# Shaping a minibinder for a SiaC family protein

One helical glutamate stands out at this site, forming salt bridges with three arginines of the starting binder. It belongs to the target, a SiaC family regulatory phosphoprotein domain-containing protein from Campylobacterales.

Target sequence, possibly a single domain: MEGFFVDKSENSPRILLDWEQGLIEFDGKSYPENTFEFYEPVIEWLEIYFSGKAKNKTVVNIKLIYFNSATTQVLFDIFDLIQDGEKNELEINWFYDGSDEFGTEDYEDYVDEFPDLHIKAVPF

Starting minibinder, 69 residues: MDPEEYLLSNKSAARAVLIAERYAERVARALGKPDGLSDDEYYEIFYEVFKENGLLDEKVEEAIRRRFL

The two are predicted to dock like this:
């Protein structure tokens, strides 16, 4: 399975989908002009990966310092994919601004929806 | 149909409600309104969130209107 990489821009995060390492990373800000179109190839890659190509251990690192409501929906879809397809060891790390009094609000909303994914909150 | 039941009738719509409620809480906090927003303010927030998520249609618009207005 081939990897997938997108460089960080002003409106979209760096995205690394590394099949060989079992590493999935999102880093930056996410408010693309057409959010669902931007994430379409990412969703397609993840569907293939979690439907039988996943490594023995997968690490997902999410450091989205700002994201729009459409990205919020995309992340729900991504966690659905992971929950429905994951059969191997999984570690999901949600990075948040530890200096922000409300920095875990989005994390809490995902944990409420996906308690069995054991998403970890990681301060930065 | 009860507007709340319609807005919770599918997974994407139910999640958009959660998103809108979080955003409304943030707006109320930024404006110093601990008791919440006006009905018109809630309507605009829900409308905008559903629109941004591609979920806005005539039935959704009516359900949001009936819930708040």

All structures and changes in binding are computed, and none has been checked by experiment. Each variant makes replacements in the best design so far, initially the starting binder.

## Variant 1: E52F

Binder Glu52, in helix 3, lies against target Asn68 and hydrogen-bonds to Ser69. What does phenylalanine do here?

Prediction: The replacement is computed to be unfavorable. The ring contacts target Asn68 and Ala70, but the Ser69 bond disappears, as do two binder hydrogen bonds to target Gln73. Added packing apparently cannot repay the polar losses.

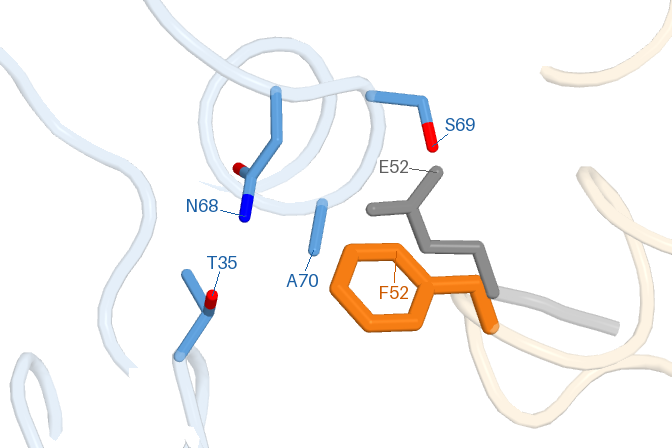
E52F, with the old side chain gray, the new one orange, and target Thr35, Asn68, Ser69 and Ala70 blue. The close-ups each come from a single predicted structure, whose polar contacts are dashed; the discussion ignores those that don't recur across predictions.

## Variant 2: N53A

Binder Asn53, also in helix 3, hydrogen-bonds to target Ser69 and Gln73. What if it becomes alanine?

Prediction: Predicted binding is reduced. Ala53 only grazes target Phe36 and Gln73, and binder Ser12 loses its backbone bond to Gln73. A methyl group cannot replace the amide's hydrogen bonds, which probably explains the loss.

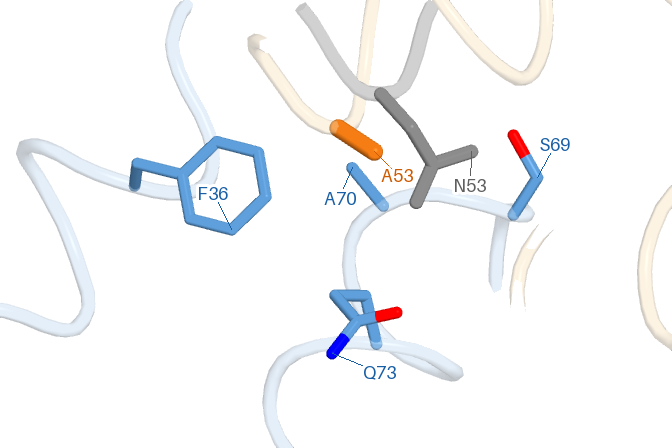
N53A with target Phe36, Ser69, Ala70 and Gln73.

## Variant 3: R29V

In helix 2, binder Arg29 rests on target Phe102 and forms a salt bridge with Glu105. How does valine compare?

Prediction: It brings a large predicted loss, and the binder can no longer be placed reliably. Short and uncharged, valine presumably lacks both the reach and the attraction of arginine.

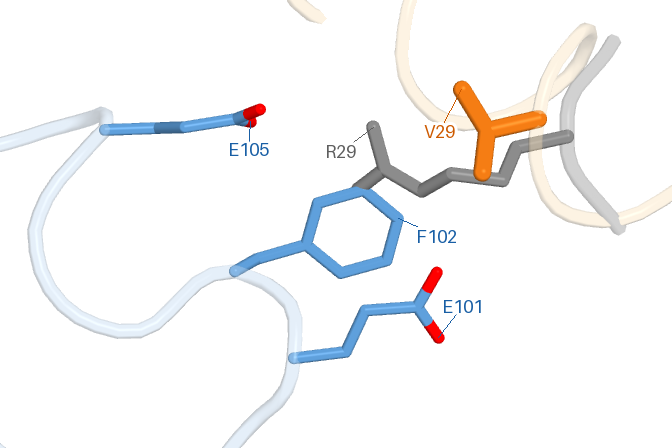
R29V with target Glu101, Phe102 and Glu105.

## Variant 4: R26P/E52L

Binder Arg26, in helix 2, pairs with target Glu105 and Asp106, while binder Glu52 meets target Asn68 and Ser69. What follows from proline and leucine, respectively?

Prediction: This is a far poorer predicted binder, with no dependable bound arrangement. Proline removes a charge and tends to distort helices, and leucine's side chain cannot hydrogen-bond. Either replacement could be responsible.

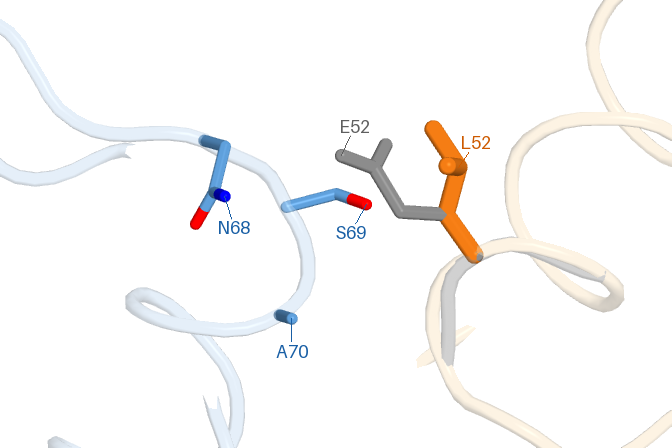
E52L with target Asn68, Ser69 and Ala70, the variant overlaid on the earlier design's pose.

## Variant 5: A16L

Binder Ala16, in helix 2, only brushes target Gln73. What does a larger leucine change?

Prediction: The result is a predicted loss. Leu16 still hardly engages target Gln73. Binder Arg15 and Leu18 gain packing, but binder Ser12 and Asn53 lose their hydrogen bonds to the target, suggesting that the bulk nudges the interface out of register.

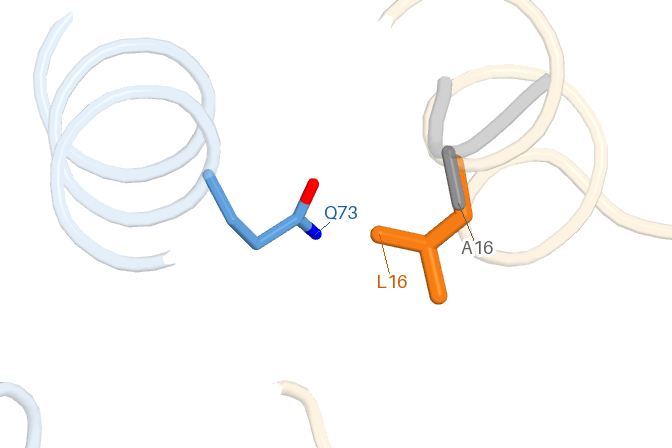
A16L with target Gln73.

## Variant 6: R22K/R26M

Binder Arg22, in helix 2, bridges target Glu105 and Asp109, and binder Arg26 bridges target Glu105 and Asp106. How do lysine and methionine fare in their places?

Prediction: The pair is computed to be strongly unfavorable, and the binder's position becomes uncertain. Methionine has no charge, and lysine may span two carboxylates less readily than arginine, but their effects cannot be separated.

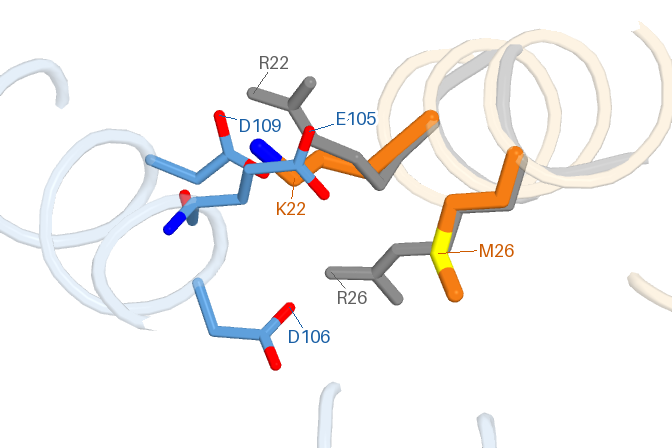
R22K/R26M with target Glu105, Asp106 and Asp109, overlaid on the earlier design's pose.

## Variant 7: R26A

What if binder Arg26, the partner of target Glu105 and Asp106, changes alone to alanine?

Prediction: Predicted binding is sharply reduced, and no convincing complex emerges. Since alanine suits helices, the missing salt bridges are the likely cause. Losing Arg26 could be enough to explain variants 4 and 6.

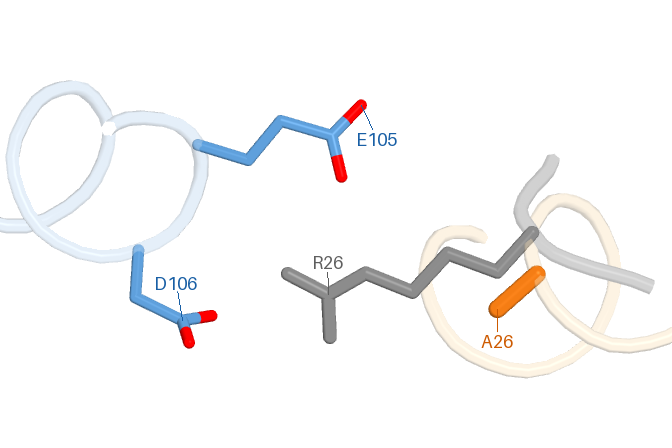
R26A with target Glu105 and Asp106.

## Variant 8: E52V

Binder Glu52 touches target Asn68 and hydrogen-bonds to Ser69. How does a compact valine serve?

Prediction: It makes a poorer predicted binder. Val52 merely skims target Phe36, Ser69 and Ala70, and binder Asn53 loses its bond to target Gln73. With both large and small hydrophobic groups disfavored, this spot seems to prefer a hydrogen-bonding side chain.

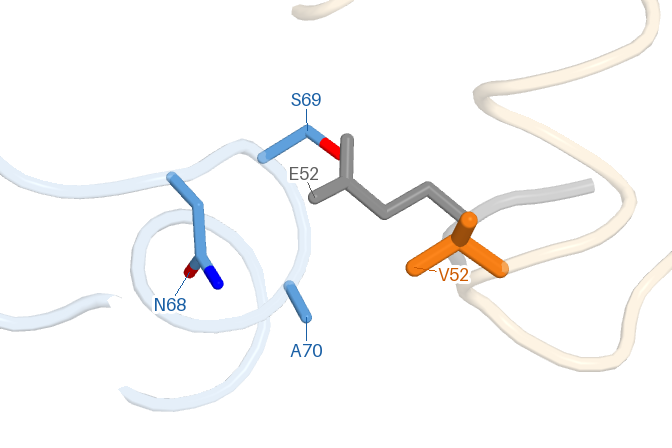
E52V with target Asn68, Ser69 and Ala70.

## Variant 9: R15N/A16I

In helix 2, binder Arg15 lies on target Phe76 and bridges Asp80 and Glu113, while binder Ala16 grazes target Gln73. What happens with asparagine and isoleucine?

Prediction: The predicted loss is large, leaving no trustworthy contacts to inspect. Asparagine cannot form the salt bridges, and isoleucine may crowd position 16, but neither is tested alone.

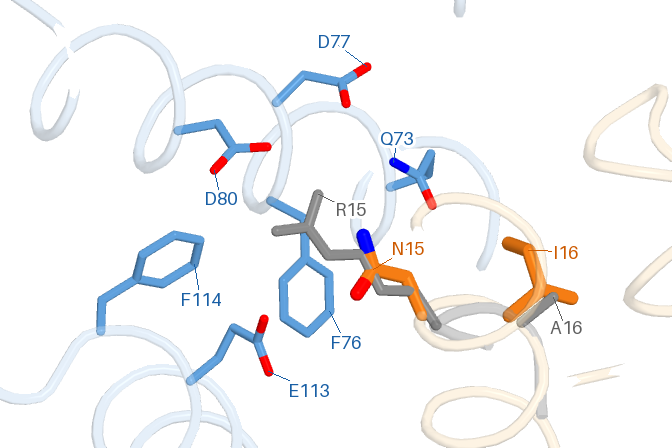
R15N/A16I with target Gln73, Phe76, Asp77, Asp80, Glu113 and Phe114.

## Variant 10: R15K/R26E

Binder Arg15 pairs with target Asp80 and Glu113, and binder Arg26 with target Glu105 and Asp106. What do lysine and glutamate do in their places?

Prediction: Together they are computed to be highly unfavorable, with no reliable placement. Glu26 would face two like charges. Removing Arg26 is already costly by itself, so this says little about Lys15.

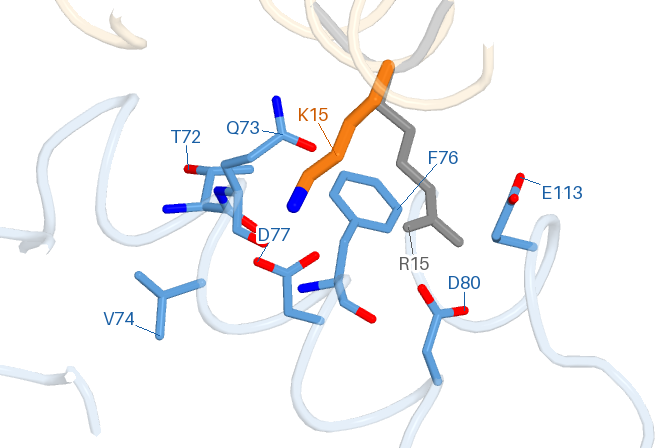
R15K with target residues including Phe76, Asp80 and Glu113, overlaid on the earlier design's pose.

## Variant 11: R15K/N53E

Binder Arg15 contacts target Phe76, Asp80 and Glu113, and binder Asn53 bonds to target Ser69 and Gln73. What if they become lysine and glutamate?

Prediction: Predicted binding is greatly reduced, and the bound geometry is unresolved. Lysine lacks arginine's broad, flat tip, and glutamate adds negative charge against an acidic target. Either or both may matter.

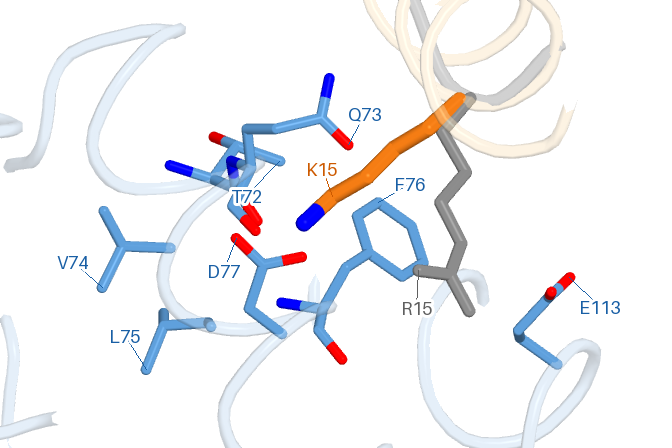
R15K with target residues including Phe76, Asp77 and Glu113, overlaid on the earlier design's pose.

## Variant 12: S12K

Binder Ser12, in helix 2, makes a backbone hydrogen bond to target Gln73. What is the effect of lysine?

Prediction: It yields a predicted gain, and S12K is carried forward. The backbone bond persists, and no new contact explains the result. Longer-range attraction to acidic target residues such as Asp77 is one possibility.

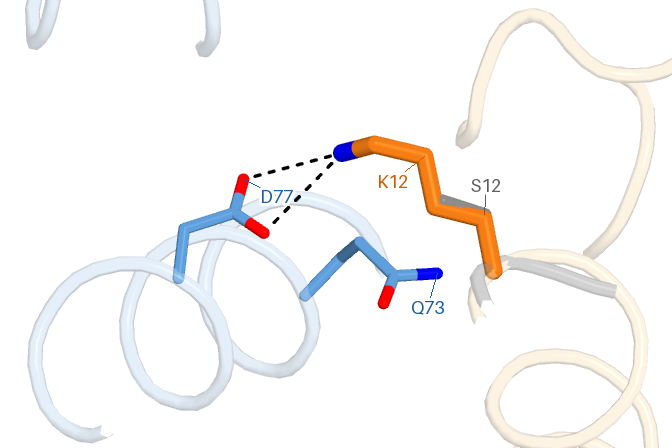
S12K with target Gln73 and Asp77.

## Variant 13: G54E

Gly54, in a binder loop, scarcely reaches target Phe36. What happens when it becomes glutamate?

Prediction: The replacement is computed to be favorable and joins S12K in the best design so far. Glu54 now sits against target Phe36, probably offering the ring a hydrocarbon stem that glycine lacks.

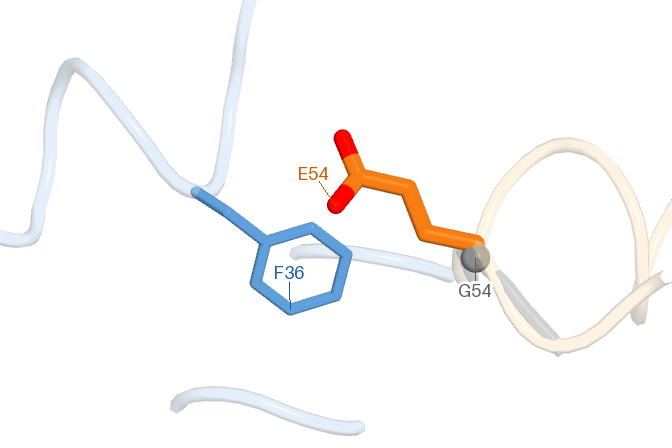
G54E with target Phe36.

## Variant 14: R29M

Binder Arg29 both leans on target Phe102 and pairs with Glu105. How does methionine perform?

Prediction: This is a much poorer predicted binder. Met29 keeps the Phe102 contact but loses the salt bridge, and binder Ile19 comes off target Phe76. Together with R29V, this suggests that packing cannot substitute for the charge.

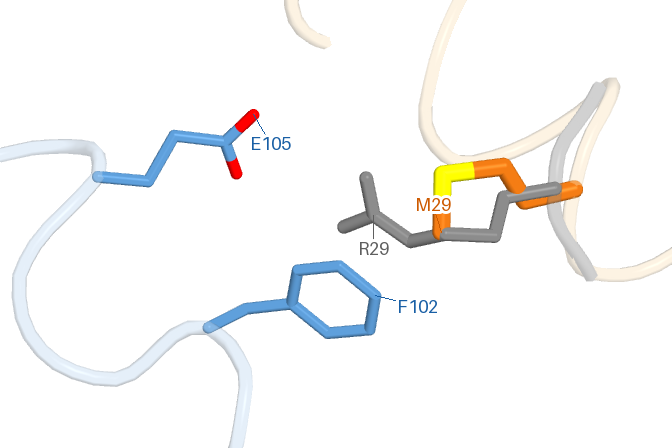
R29M with target Phe102 and Glu105.

## Variant 15: Y23V

Binder Tyr23, in helix 2, has no consistent contact with the target. What does valine change?

Prediction: Predicted binding is essentially unchanged, and Tyr23 stays. Val23 has no lasting contact either, although binder Glu52 gains packing against target Ala70. The position probably contributes little to the interface.

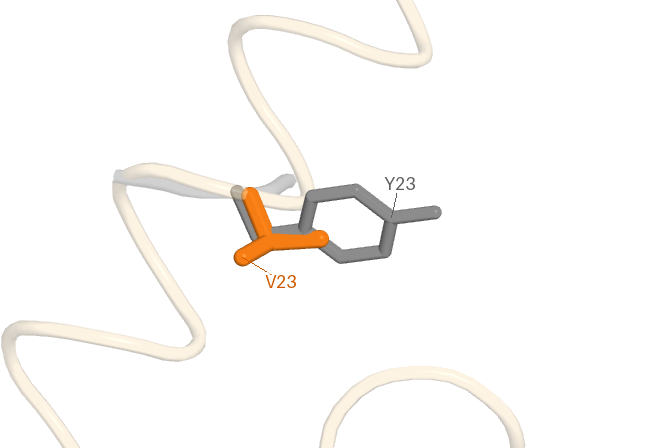
Y23V, with no target residue near enough to draw.

## Variant 16: R22E

Binder Arg22 lies along target Glu105 and forms salt bridges with it and Asp109. What comes of reversing its charge?

Prediction: A large predicted loss follows, with no credible docking. Glutamate likely turns attraction into repulsion within the target's acidic cluster.

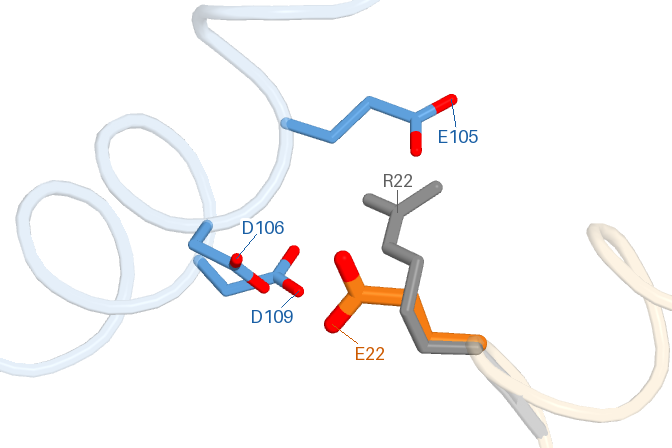
R22E with target Glu105, Asp106 and Asp109, overlaid on the earlier design's pose.

## Variant 17: E21R

Neighboring binder Glu21, in helix 2, has no regular partner on the target. What does reversing this charge do?

Prediction: The replacement is computed to be about neutral and is not kept. Arg21 finds no partner either, suggesting that positive charge helps only where it faces the target's acids.

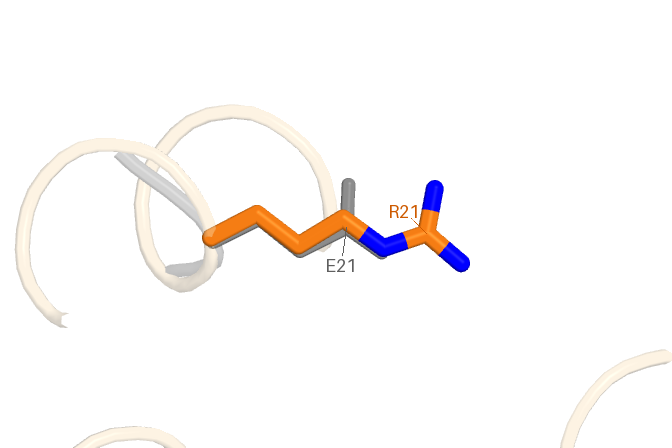
E21R, with no target residue close enough to show.

## Variant 18: A13M/N53V

Binder Ala13, in helix 2, makes no stable target contact, while binder Asn53 hydrogen-bonds to target Ser69 and Gln73. How do methionine and valine fare there?

Prediction: Predicted binding is improved, and both replacements are kept. Met13 remains unengaged, and Val53 nestles against target Ser69. Binder Lys12 trades packing against target Gln73 for a salt bridge with Asp77, and binder Leu18 meets target Asp109. Binder Glu52 exchanges a hydrogen bond to target Ser69 for packing, while binder Ile19 leaves target Phe76.

Valine may fill space that alanine leaves empty in N53A, letting the interface resettle, but neither replacement can be credited alone.

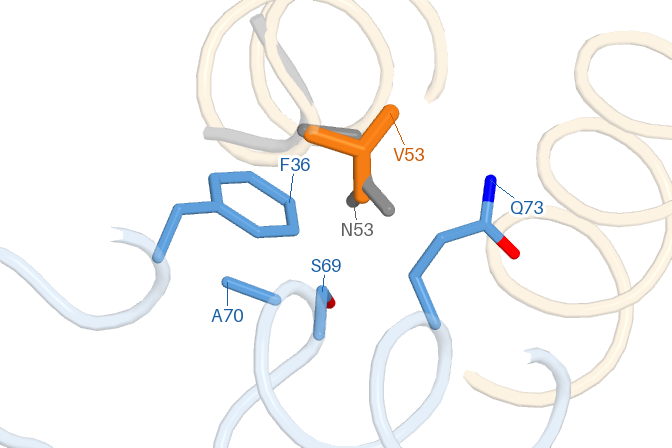
N53V with target Phe36, Ser69, Ala70 and Gln73.

## Variant 19: E21R

Binder Glu21 still lacks a regular target contact. What does arginine do now that A13M/N53V is present?

Prediction: Predicted binding is again about unchanged, so Glu21 remains. Arg21 makes no lasting contact, probably because it lies too far from the target.

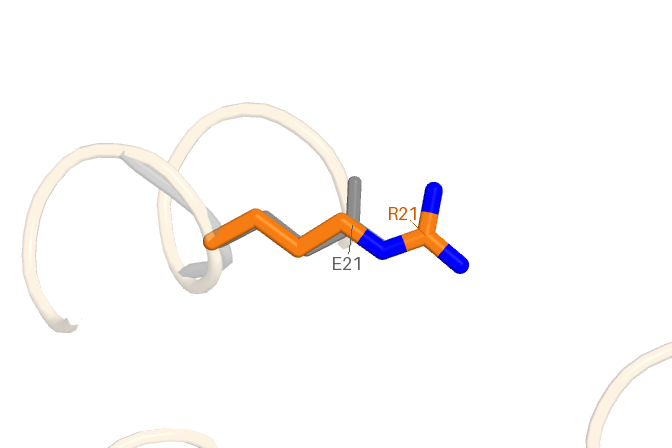
E21R in the updated binder, with no target residue near enough to draw.

## What this target wants from a binder

The best design overall is variant 18, carrying S12K/A13M/N53V/G54E. It is a far better predicted binder than the start, with a confidently modelled interface.

Final sequence: MDPEEYLLSNKKMARAVLIAERYAERVARALGKPDGLSDDEYYEIFYEVFKEVELLDEKVEEAIRRRFL

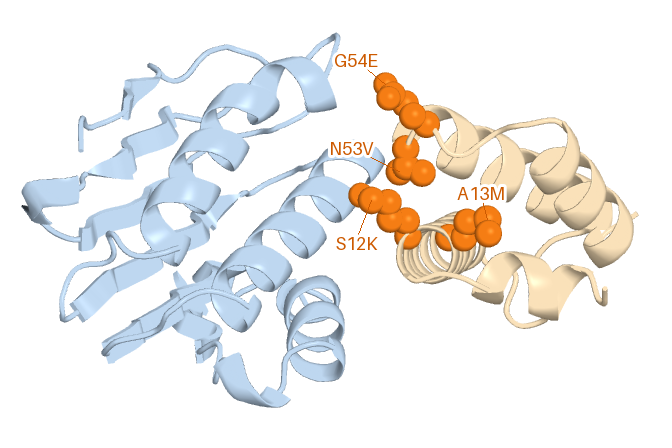
The final complex, with the target pale blue, the binder pale orange and side chains that differ from the start as orange spheres.

The predictions favor a stripe of long, positive side chains along binder helix 2. Arg22, Arg26 and Arg29 surround target Glu105, with the first two also reaching Asp109 and Asp106, respectively. Binder Arg15 covers target Phe76 and bridges Asp80 and Glu113, though it is only ever replaced alongside another residue. Binder Lys11 and Lys12 extend the stripe to target Asp80 and Asp77, and binder Leu18 and Ile19 supply hydrophobic packing.

Around helix 3, the predictions favor a polar Glu52, which in the final design hydrogen-bonds to target Asn68 and the backbone of Ser69 and Ala70. They also favor binder Val53, at least together with Met13, and a side chain at binder position 54 that reaches target Phe36.

They argue against neutralizing or reversing the interface arginines, placing hydrophobic groups at position 52, trimming position 53 to alanine and enlarging Ala16. The replacements tried at binder positions 21 and 23 make little predicted difference.